The target is the sulfur relay protein TusB/DsrH from Gammaproteobacteria.

Target sequence: MSLVSEGTLHCLSASPGSPVARRLLTQVDGGQPVLLLGRAVILAAASHPDLPQWIASGAALYALEEDLQAYAVSEPGPGVTRASYADWVALSERYPTQTLWR

Starting nanobody, numbered sequentially like the target: QVQLVESGGGLVQAGGSLRLSCAASGFTASSHPMRWYRQAPGKEREWVAAILSARDNTYYADSVKGRFTISRDNAKNTVYLQMNSLKPEDTAVYYCNVRRRINKLGYTSYWGQGTQVTVSA

Structure prediction before any mutation:
Amino acid sequence: MSLVSEGTLHCLSASPGSPVARRLLTQVDGGQPVLLLGRAVILAAASHPDLPQWIASGAALYALEEDLQAYAVSEPGPGVTRASYADWVALSERYPTQTLWR
Amino acid sequence: QVQLVESGGGLVQAGGSLRLSCAASGFTASSHPMRWYRQAPGKEREWVAAILSARDNTYYADSVKGRFTISRDNAKNTVYLQMNSLKPEDTAVYYCNVRRRINKLGYTSYWGQGTQVTVSA
Repeated sequence: MSLVSEGTLHCLSASPGSPVARRLLTQVDGGQPVLLLGRAVILAAASHPDLPQWIASGAALYALEEDLQAYAVSEPGPGVTRASYADWVALSERYPTQTLWR
Repeated sequence: QVQLVESGGGLVQAGGSLRLSCAASGFTASSHPMRWYRQAPGKEREWVAAILSARDNTYYADSVKGRFTISRDNAKNTVYLQMNSLKPEDTAVYYCNVRRRINKLGYTSYWGQGTQVTVSA
């Protein structure tokens, strides 16, 4: 059971395929939010080979718009939500605990 | 109202097979990724398999790849997990899951009650 006020926002800034990213992938439940930051946003590319596994695992994927631009990810794949900084604030209010995976 | 009901669990000897069913109501199962998870006693719940909505692409955890097959019958609004070559390590309660978007930033997860699978040596 998932309650909005008791949830955690998982923030991933480690490279896709890194040991840190793999540990997070094994720990997310269906619907748990994962915000991709920094170089982690490369995972969001529609062609990225790891993206289908993350979608299949049930993670709710968000990617920070500013970082998508910085890493030239112009078309995030299906199942990835573009997130503005304002969206990040809204996620932080919805999920008051944040864990950084770097 | 979204509801998921799992069935088909039971006791089976190692090497045997079982087919689990997840009957969905309150939404169209073919329009959403559908997933199986399992939880063994004293362990964290783990993802097992998924079938995505477009083109019915399927994905599996490494521990079950080649032995389990997820499928969907759209006419019955039902997702299946065919489990072959079962091992004692597959013993767990198996759960069906769907995640539904409620707004741009929000998802709600729905889970069934689970069905017990016990694999004896």

All structures and outcomes below come from computational prediction, assessed at the binding interface, rather than from measurement.

## Candidate 1: positions 100 and 107

Substituting Arg100 to Leu and Tyr107 to Gln in the binder's CDR3 seems to enhance predicted affinity. Neither residue at 100 keeps a steady target contact. Tyr107 packs against target Ala60, whereas Gln only grazes Ala60, Tyr62, Thr81 and Arg94. Binder Trp111 gains contact with target Gly30, but the contacts offer no clear explanation. Both substitutions are carried forward.

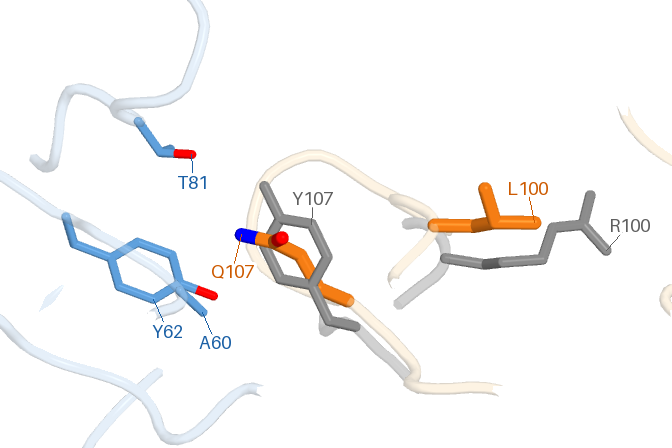
Arg100 to Leu and Tyr107 to Gln with target Ala60, Tyr62 and Thr81, showing old side chains in gray, new ones in orange and target residues in blue. In every panel, a dashed line is a polar contact in that particular model; the description keeps to bonds found in a majority of the models.

## Candidate 2: positions 35 and 52

If Arg35 to Lys in CDR1 and Leu52 to Gly in CDR2 are introduced, binding is predicted to weaken sharply, with no reliable pose. Arg35 hydrogen-bonds to the backbone of target Ile55 and Ala56, while Leu52 packs against target Pro52, Ile55 and Ala56. Lysine lacks arginine's broad hydrogen-bonding group and glycine has no side chain, so either could be responsible.

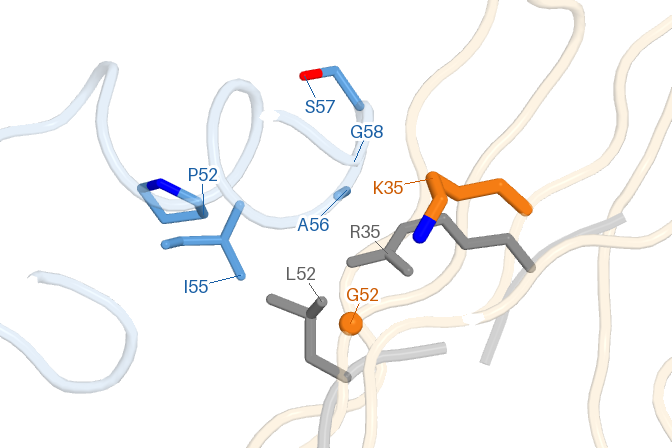
Arg35 to Lys and Leu52 to Gly beside target Pro52 and Ile55 through Gly58.

## Candidate 3: positions 35 and 105

The variant with Arg35 to Ala and Leu105 to Ile is set against the best design so far, and its predicted binding is far inferior. It cannot be placed confidently on the target. Alanine cannot supply arginine's hydrogen bonds. In CDR3, Leu105 rests against target Tyr62, Asp87 and Leu91, a fit that isoleucine's branching near the backbone might also disturb.

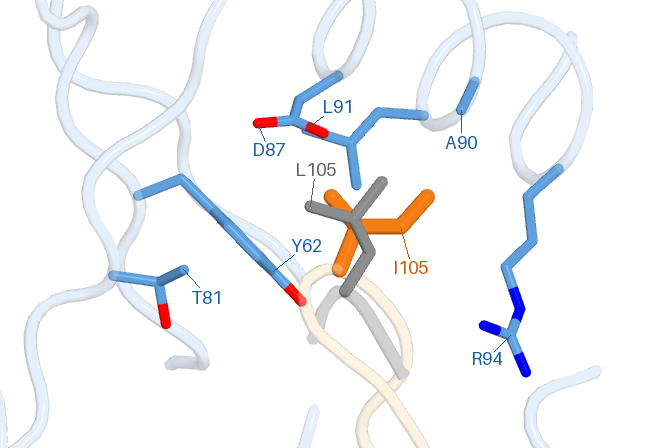
Leu105 to Ile among target Tyr62, Asp87, Leu91 and Arg94.

## Candidate 4: position 99

Arg99 to Val, in CDR3, seems to raise predicted affinity. The arginine hydrogen-bonds to the backbone of target Gly58 and Ala59; valine gives this up and packs against target Gly30 and Gly31. Binder Arg101 gains a hydrogen bond to target Tyr62, Gln107 gains one to target Gly31, and Lys104 meets target Thr81, although Trp47 and Trp111 lose some packing. A compact side chain may let the loop settle better against this glycine-rich surface. Val99 is retained.

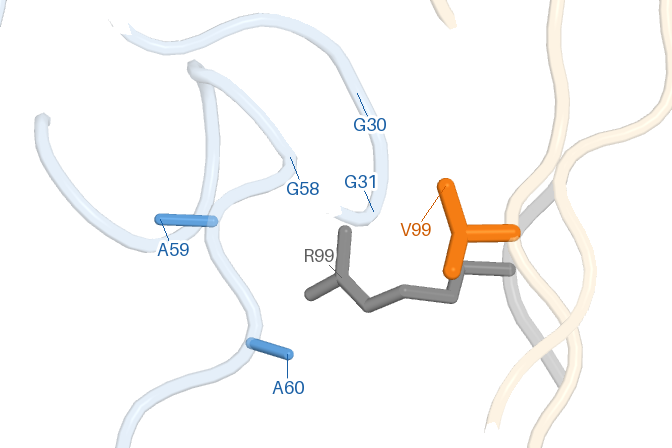
Arg99 to Val with target Gly30, Gly31, Gly58, Ala59 and Ala60.

## Candidate 5: position 101

If Arg101 to Thr is introduced into CDR3, binding is expected to weaken. Arginine hydrogen-bonds to target Tyr62 and Thr81, whereas threonine makes no lasting contact, presumably because it is too short. Binder Gln107 also loses its hold on target Gly31 and Tyr62, and a new backbone hydrogen bond from Leu105 to target Arg94 evidently does not compensate.

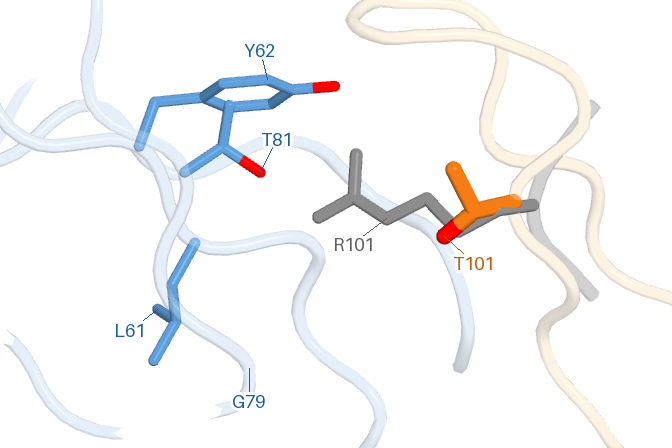
Arg101 to Thr near target Tyr62 and Thr81.

## Candidate 6: positions 35 and 105

Compared with the best design so far, the variant with Arg35 to Lys and Leu105 to Val has far inferior predicted binding and no dependable pose. Lysine keeps the charge but may not reproduce arginine's bonds to the target backbone. Valine shortens the side chain lying against target Tyr62, Asp87 and Leu91. Their effects cannot be separated.

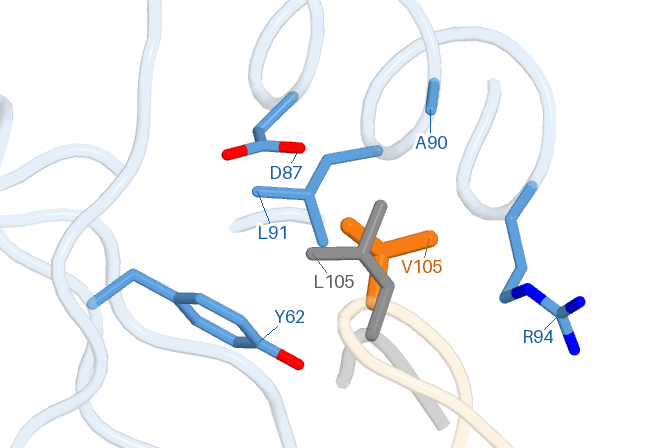
Leu105 to Val among target Tyr62, Asp87 and Leu91.

## Candidate 7: positions 35 and 97

Arg35 to Ser with Asn97 to Val, in CDR3, seems to diminish predicted affinity greatly. Serine still hydrogen-bonds to the backbone of target Ala56, but loses the bond to Ile55 and the packing against Ser57 and Gly58. Val97 lacks asparagine's faint contact with target Gly30, and binder Arg101 releases target Tyr62. The shrunken footprint at 35 is a plausible cause, though not an isolated one.

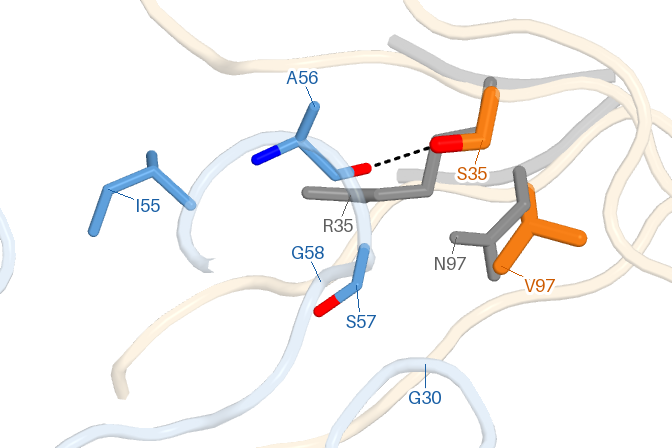
Arg35 to Ser and Asn97 to Val with target Gly30 and Ile55 through Gly58.

## Candidate 8: positions 101 and 105

If Arg101 to Lys and Leu105 to Thr are introduced, predicted binding stays about the same. Lysine keeps the hydrogen bond to target Thr81 but not to Tyr62. Threonine packs against target Asp87, Ala90 and Leu91, and its backbone bonds to Arg94 instead of Tyr62. The backbone of binder Lys104 takes up Tyr62, suggesting that the loop can redistribute its contacts. Neither substitution is kept.

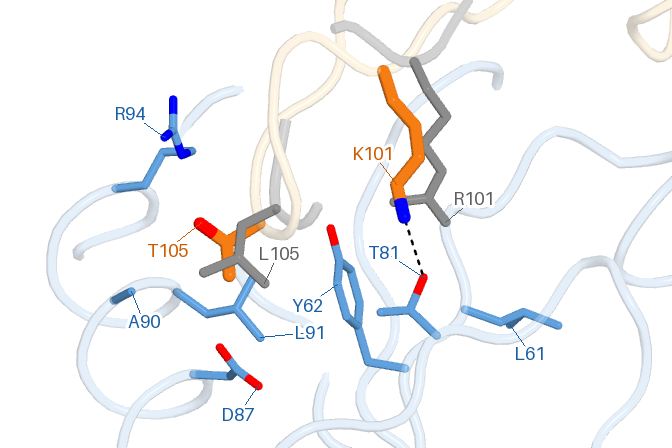
Arg101 to Lys and Leu105 to Thr with target Tyr62, Thr81, Asp87, Ala90, Leu91 and Arg94.

## Candidate 9: positions 35 and 106

The variant with Arg35 to Leu and Gly106 to Glu is set against the best design so far, and its computed binding is inferior. Leucine's side chain cannot hydrogen-bond and only brushes target Ala56, Ser57 and Gly58. In CDR3, glutamate turns glycine's marginal contact with target Arg94 into a salt bridge. The loss at 35 probably outweighs any benefit from that pairing.

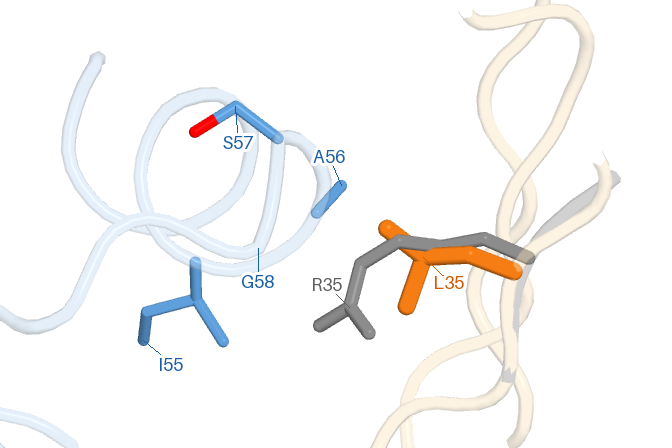
Arg35 to Leu beside target Ile55 through Gly58.

## Candidate 10: positions 50 and 59

Ala50 to Val and Tyr59 to Phe, both in CDR2, seem to cut predicted affinity severely, leaving the pose uncertain. Both original residues pack against target Ala56, and Tyr59 also meets target Pro52. Valine may crowd this helical surface, or the tyrosine hydroxyl may matter in a way the contacts do not reveal.

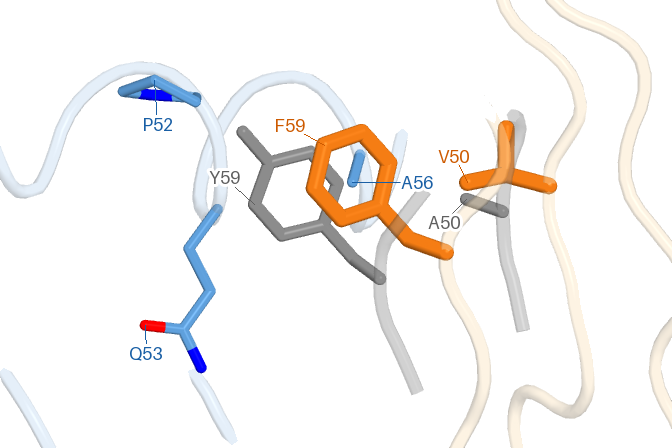
Ala50 to Val and Tyr59 to Phe facing target Pro52, Gln53 and Ala56.

## Candidate 11: positions 99 and 101

If Val99 to Tyr and Arg101 to Met are introduced, binding is predicted to weaken greatly, and no convincing pose emerges. A rigid aromatic ring may not fit where valine meets target Gly30 and Gly31. Methionine is long, but lacks the donors with which arginine bonds to target Tyr62 and Thr81.

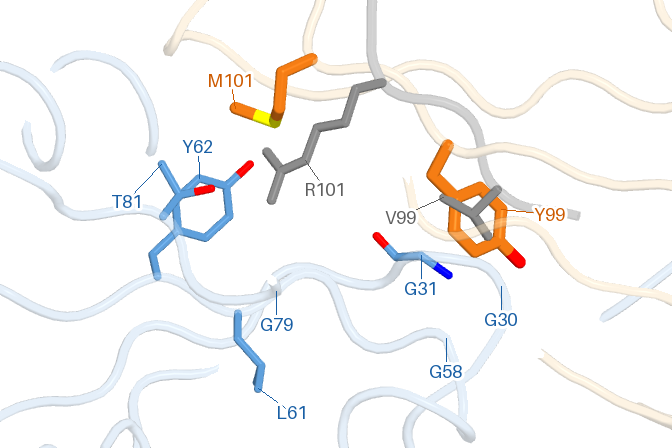
Val99 to Tyr and Arg101 to Met with target Gly30, Gly31, Tyr62 and Thr81.

## Candidate 12: positions 52 and 101

Set against the best design so far, the variant with Leu52 to Phe and Arg101 to Lys shows far inferior predicted binding. Phenylalanine packs against target Ile55 and Ala56 as leucine does, and binder Tyr37 gains contact with target Asp29. Lysine, however, only grazes target Thr81, without arginine's hydrogen bonds. Since Lys101 is tolerated in candidate 8, the larger ring may be shifting the fit, but this remains an inference.

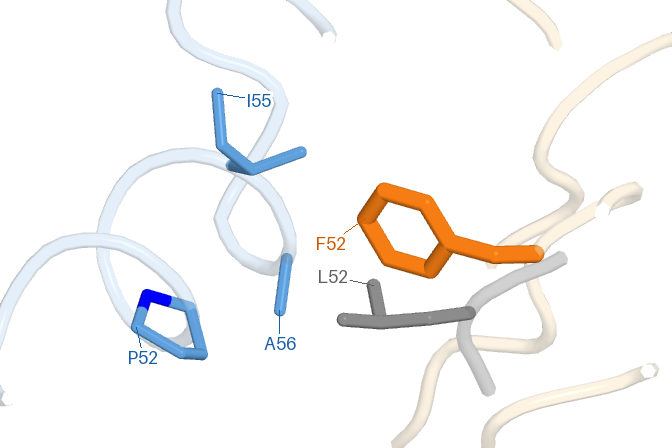
Leu52 to Phe beside target Pro52, Ile55 and Ala56.

## Candidate 13: positions 106 and 108

Gly106 to Asp with Thr108 to Arg, in CDR3, seems to enhance predicted affinity. Aspartate packs against target Arg94 and forms a salt bridge with it, while neither residue at 108 engages the target steadily. Binder Arg101 gains packing against target Thr81 but loses its bond to Tyr62, and Gln107 releases target Gly31. The charge pair, also seen with Glu106, is the likeliest explanation, though it is not tested alone. Both substitutions are carried forward.

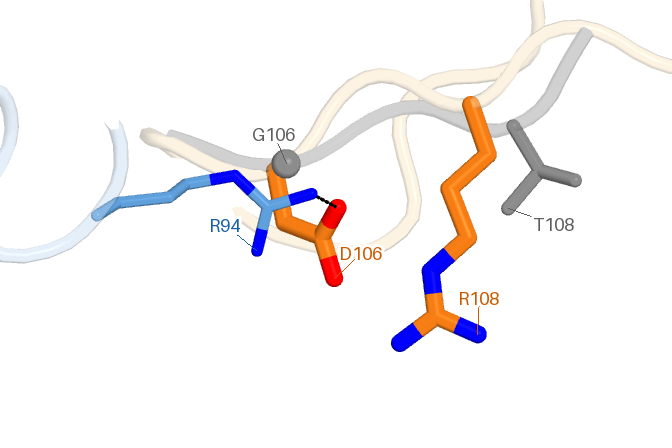
Gly106 to Asp and Thr108 to Arg with target Arg94.

## Candidate 14: positions 103 and 109

If Asn103 to Ser and Ser109 to Gly are introduced into CDR3, binding is predicted to improve. Position 103 has no steady contact either way. Glycine gives up serine's hydrogen bond to the backbone of target Gly30, and Arg101 loses its packing against target Thr81. However, binder Val99 now reaches target Gly58 and Trp111 meets target Asp29, so removing the side chain may permit a closer approach. Both substitutions are retained.

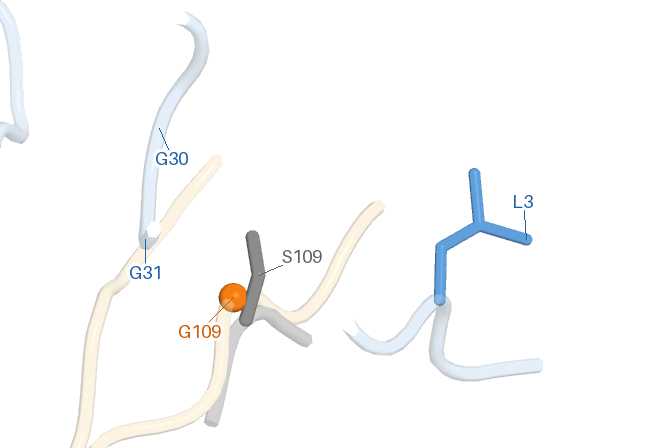
Ser109 to Gly near target Leu3, Gly30 and Gly31.

## Candidate 15: positions 31 and 53

The variant with Ser31 to Thr in CDR1 and Ser53 to Val in CDR2 is indistinguishable in predicted binding from the best design so far. Neither binder position contacts the target steadily before or after, which fits the outcome, although binder Pro33 loses contact with target Ile55. Neither substitution is kept.

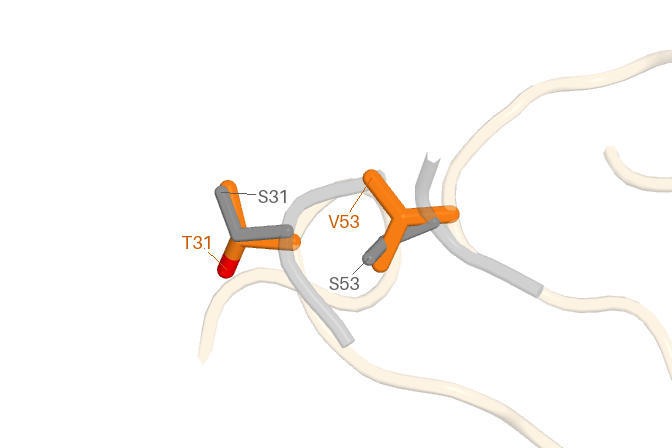
Ser31 to Thr and Ser53 to Val, with no target residue close enough to draw.

## Candidate 16: positions 104 and 109

Lys104 to Arg and Gly109 to Ile, in CDR3, seem to diminish predicted affinity markedly. Arginine preserves the salt bridge with target Asp87, trading packing against Thr81 for a hydrogen bond to the backbone of Arg82. Isoleucine packs against target Gly30 and Gly31, but binder Val99 and Trp111 lose the contacts gained in candidate 14. Its bulk may prop the surfaces apart, though Arg104 could also contribute.

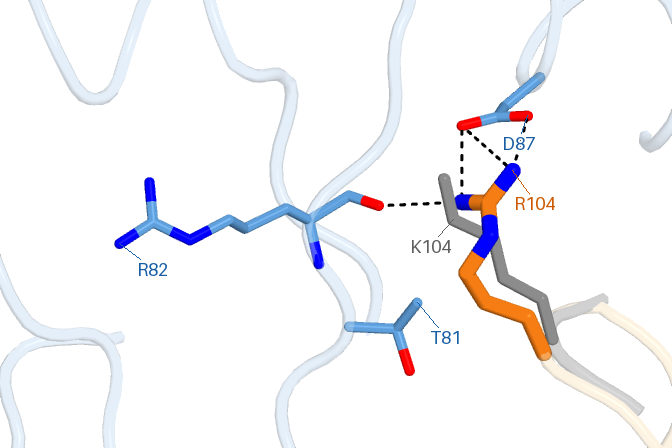
Lys104 to Arg with target Thr81, Arg82 and Asp87.

## What the predictions favor

Candidate 14 is the best overall, with a confidently modelled interface and far better predicted binding than the starting nanobody.

Final sequence: QVQLVESGGGLVQAGGSLRLSCAASGFTASSHPMRWYRQAPGKEREWVAAILSARDNTYYADSVKGRFTISRDNAKNTVYLQMNSLKPEDTAVYYCNVVLRISKLDQRGYWGQGTQVTVSA

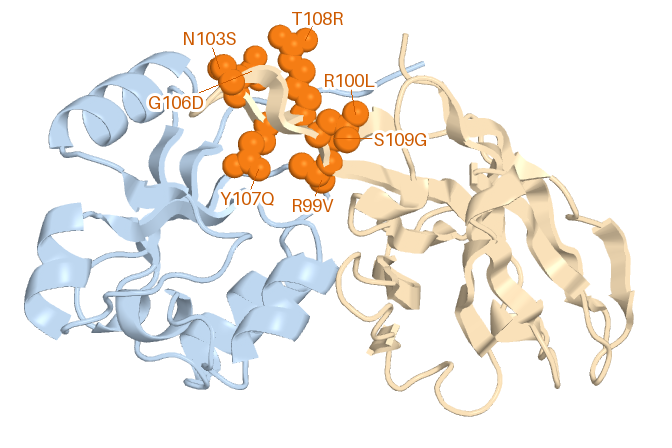
The final complex, with the target pale blue, the binder pale orange and side chains that differ from the start as orange spheres.

Around target Ile55 and Ala56, the predictions favor backbone hydrogen bonding from binder Arg35, supported by Tyr37 and Trp47, with close packing from Ala50, Leu52 and Tyr59. Every candidate that replaces Arg35, Ala50, Leu52 or Tyr59 fares worse, although each carries a second substitution.

Facing target Gly30 and Gly31, they favor compact binder residues, Val99 and Gly109. Nearby, target Asp29 forms a salt bridge with binder Arg45 and packs against Trp111.

Along CDR3, they favor a long hydrogen-bond donor at 101 for target Thr81, and complementary charges: Lys104 for target Asp87 and Asp106 for target Arg94. Leu105 and Gln107 engage target Tyr62, though Thr105 is tolerated alongside Lys101.

The changes to avoid are those that shorten Arg101, strip hydrogen bonding from position 35, or add bulk against the target's glycine-rich loop or the helical surface around Ala56.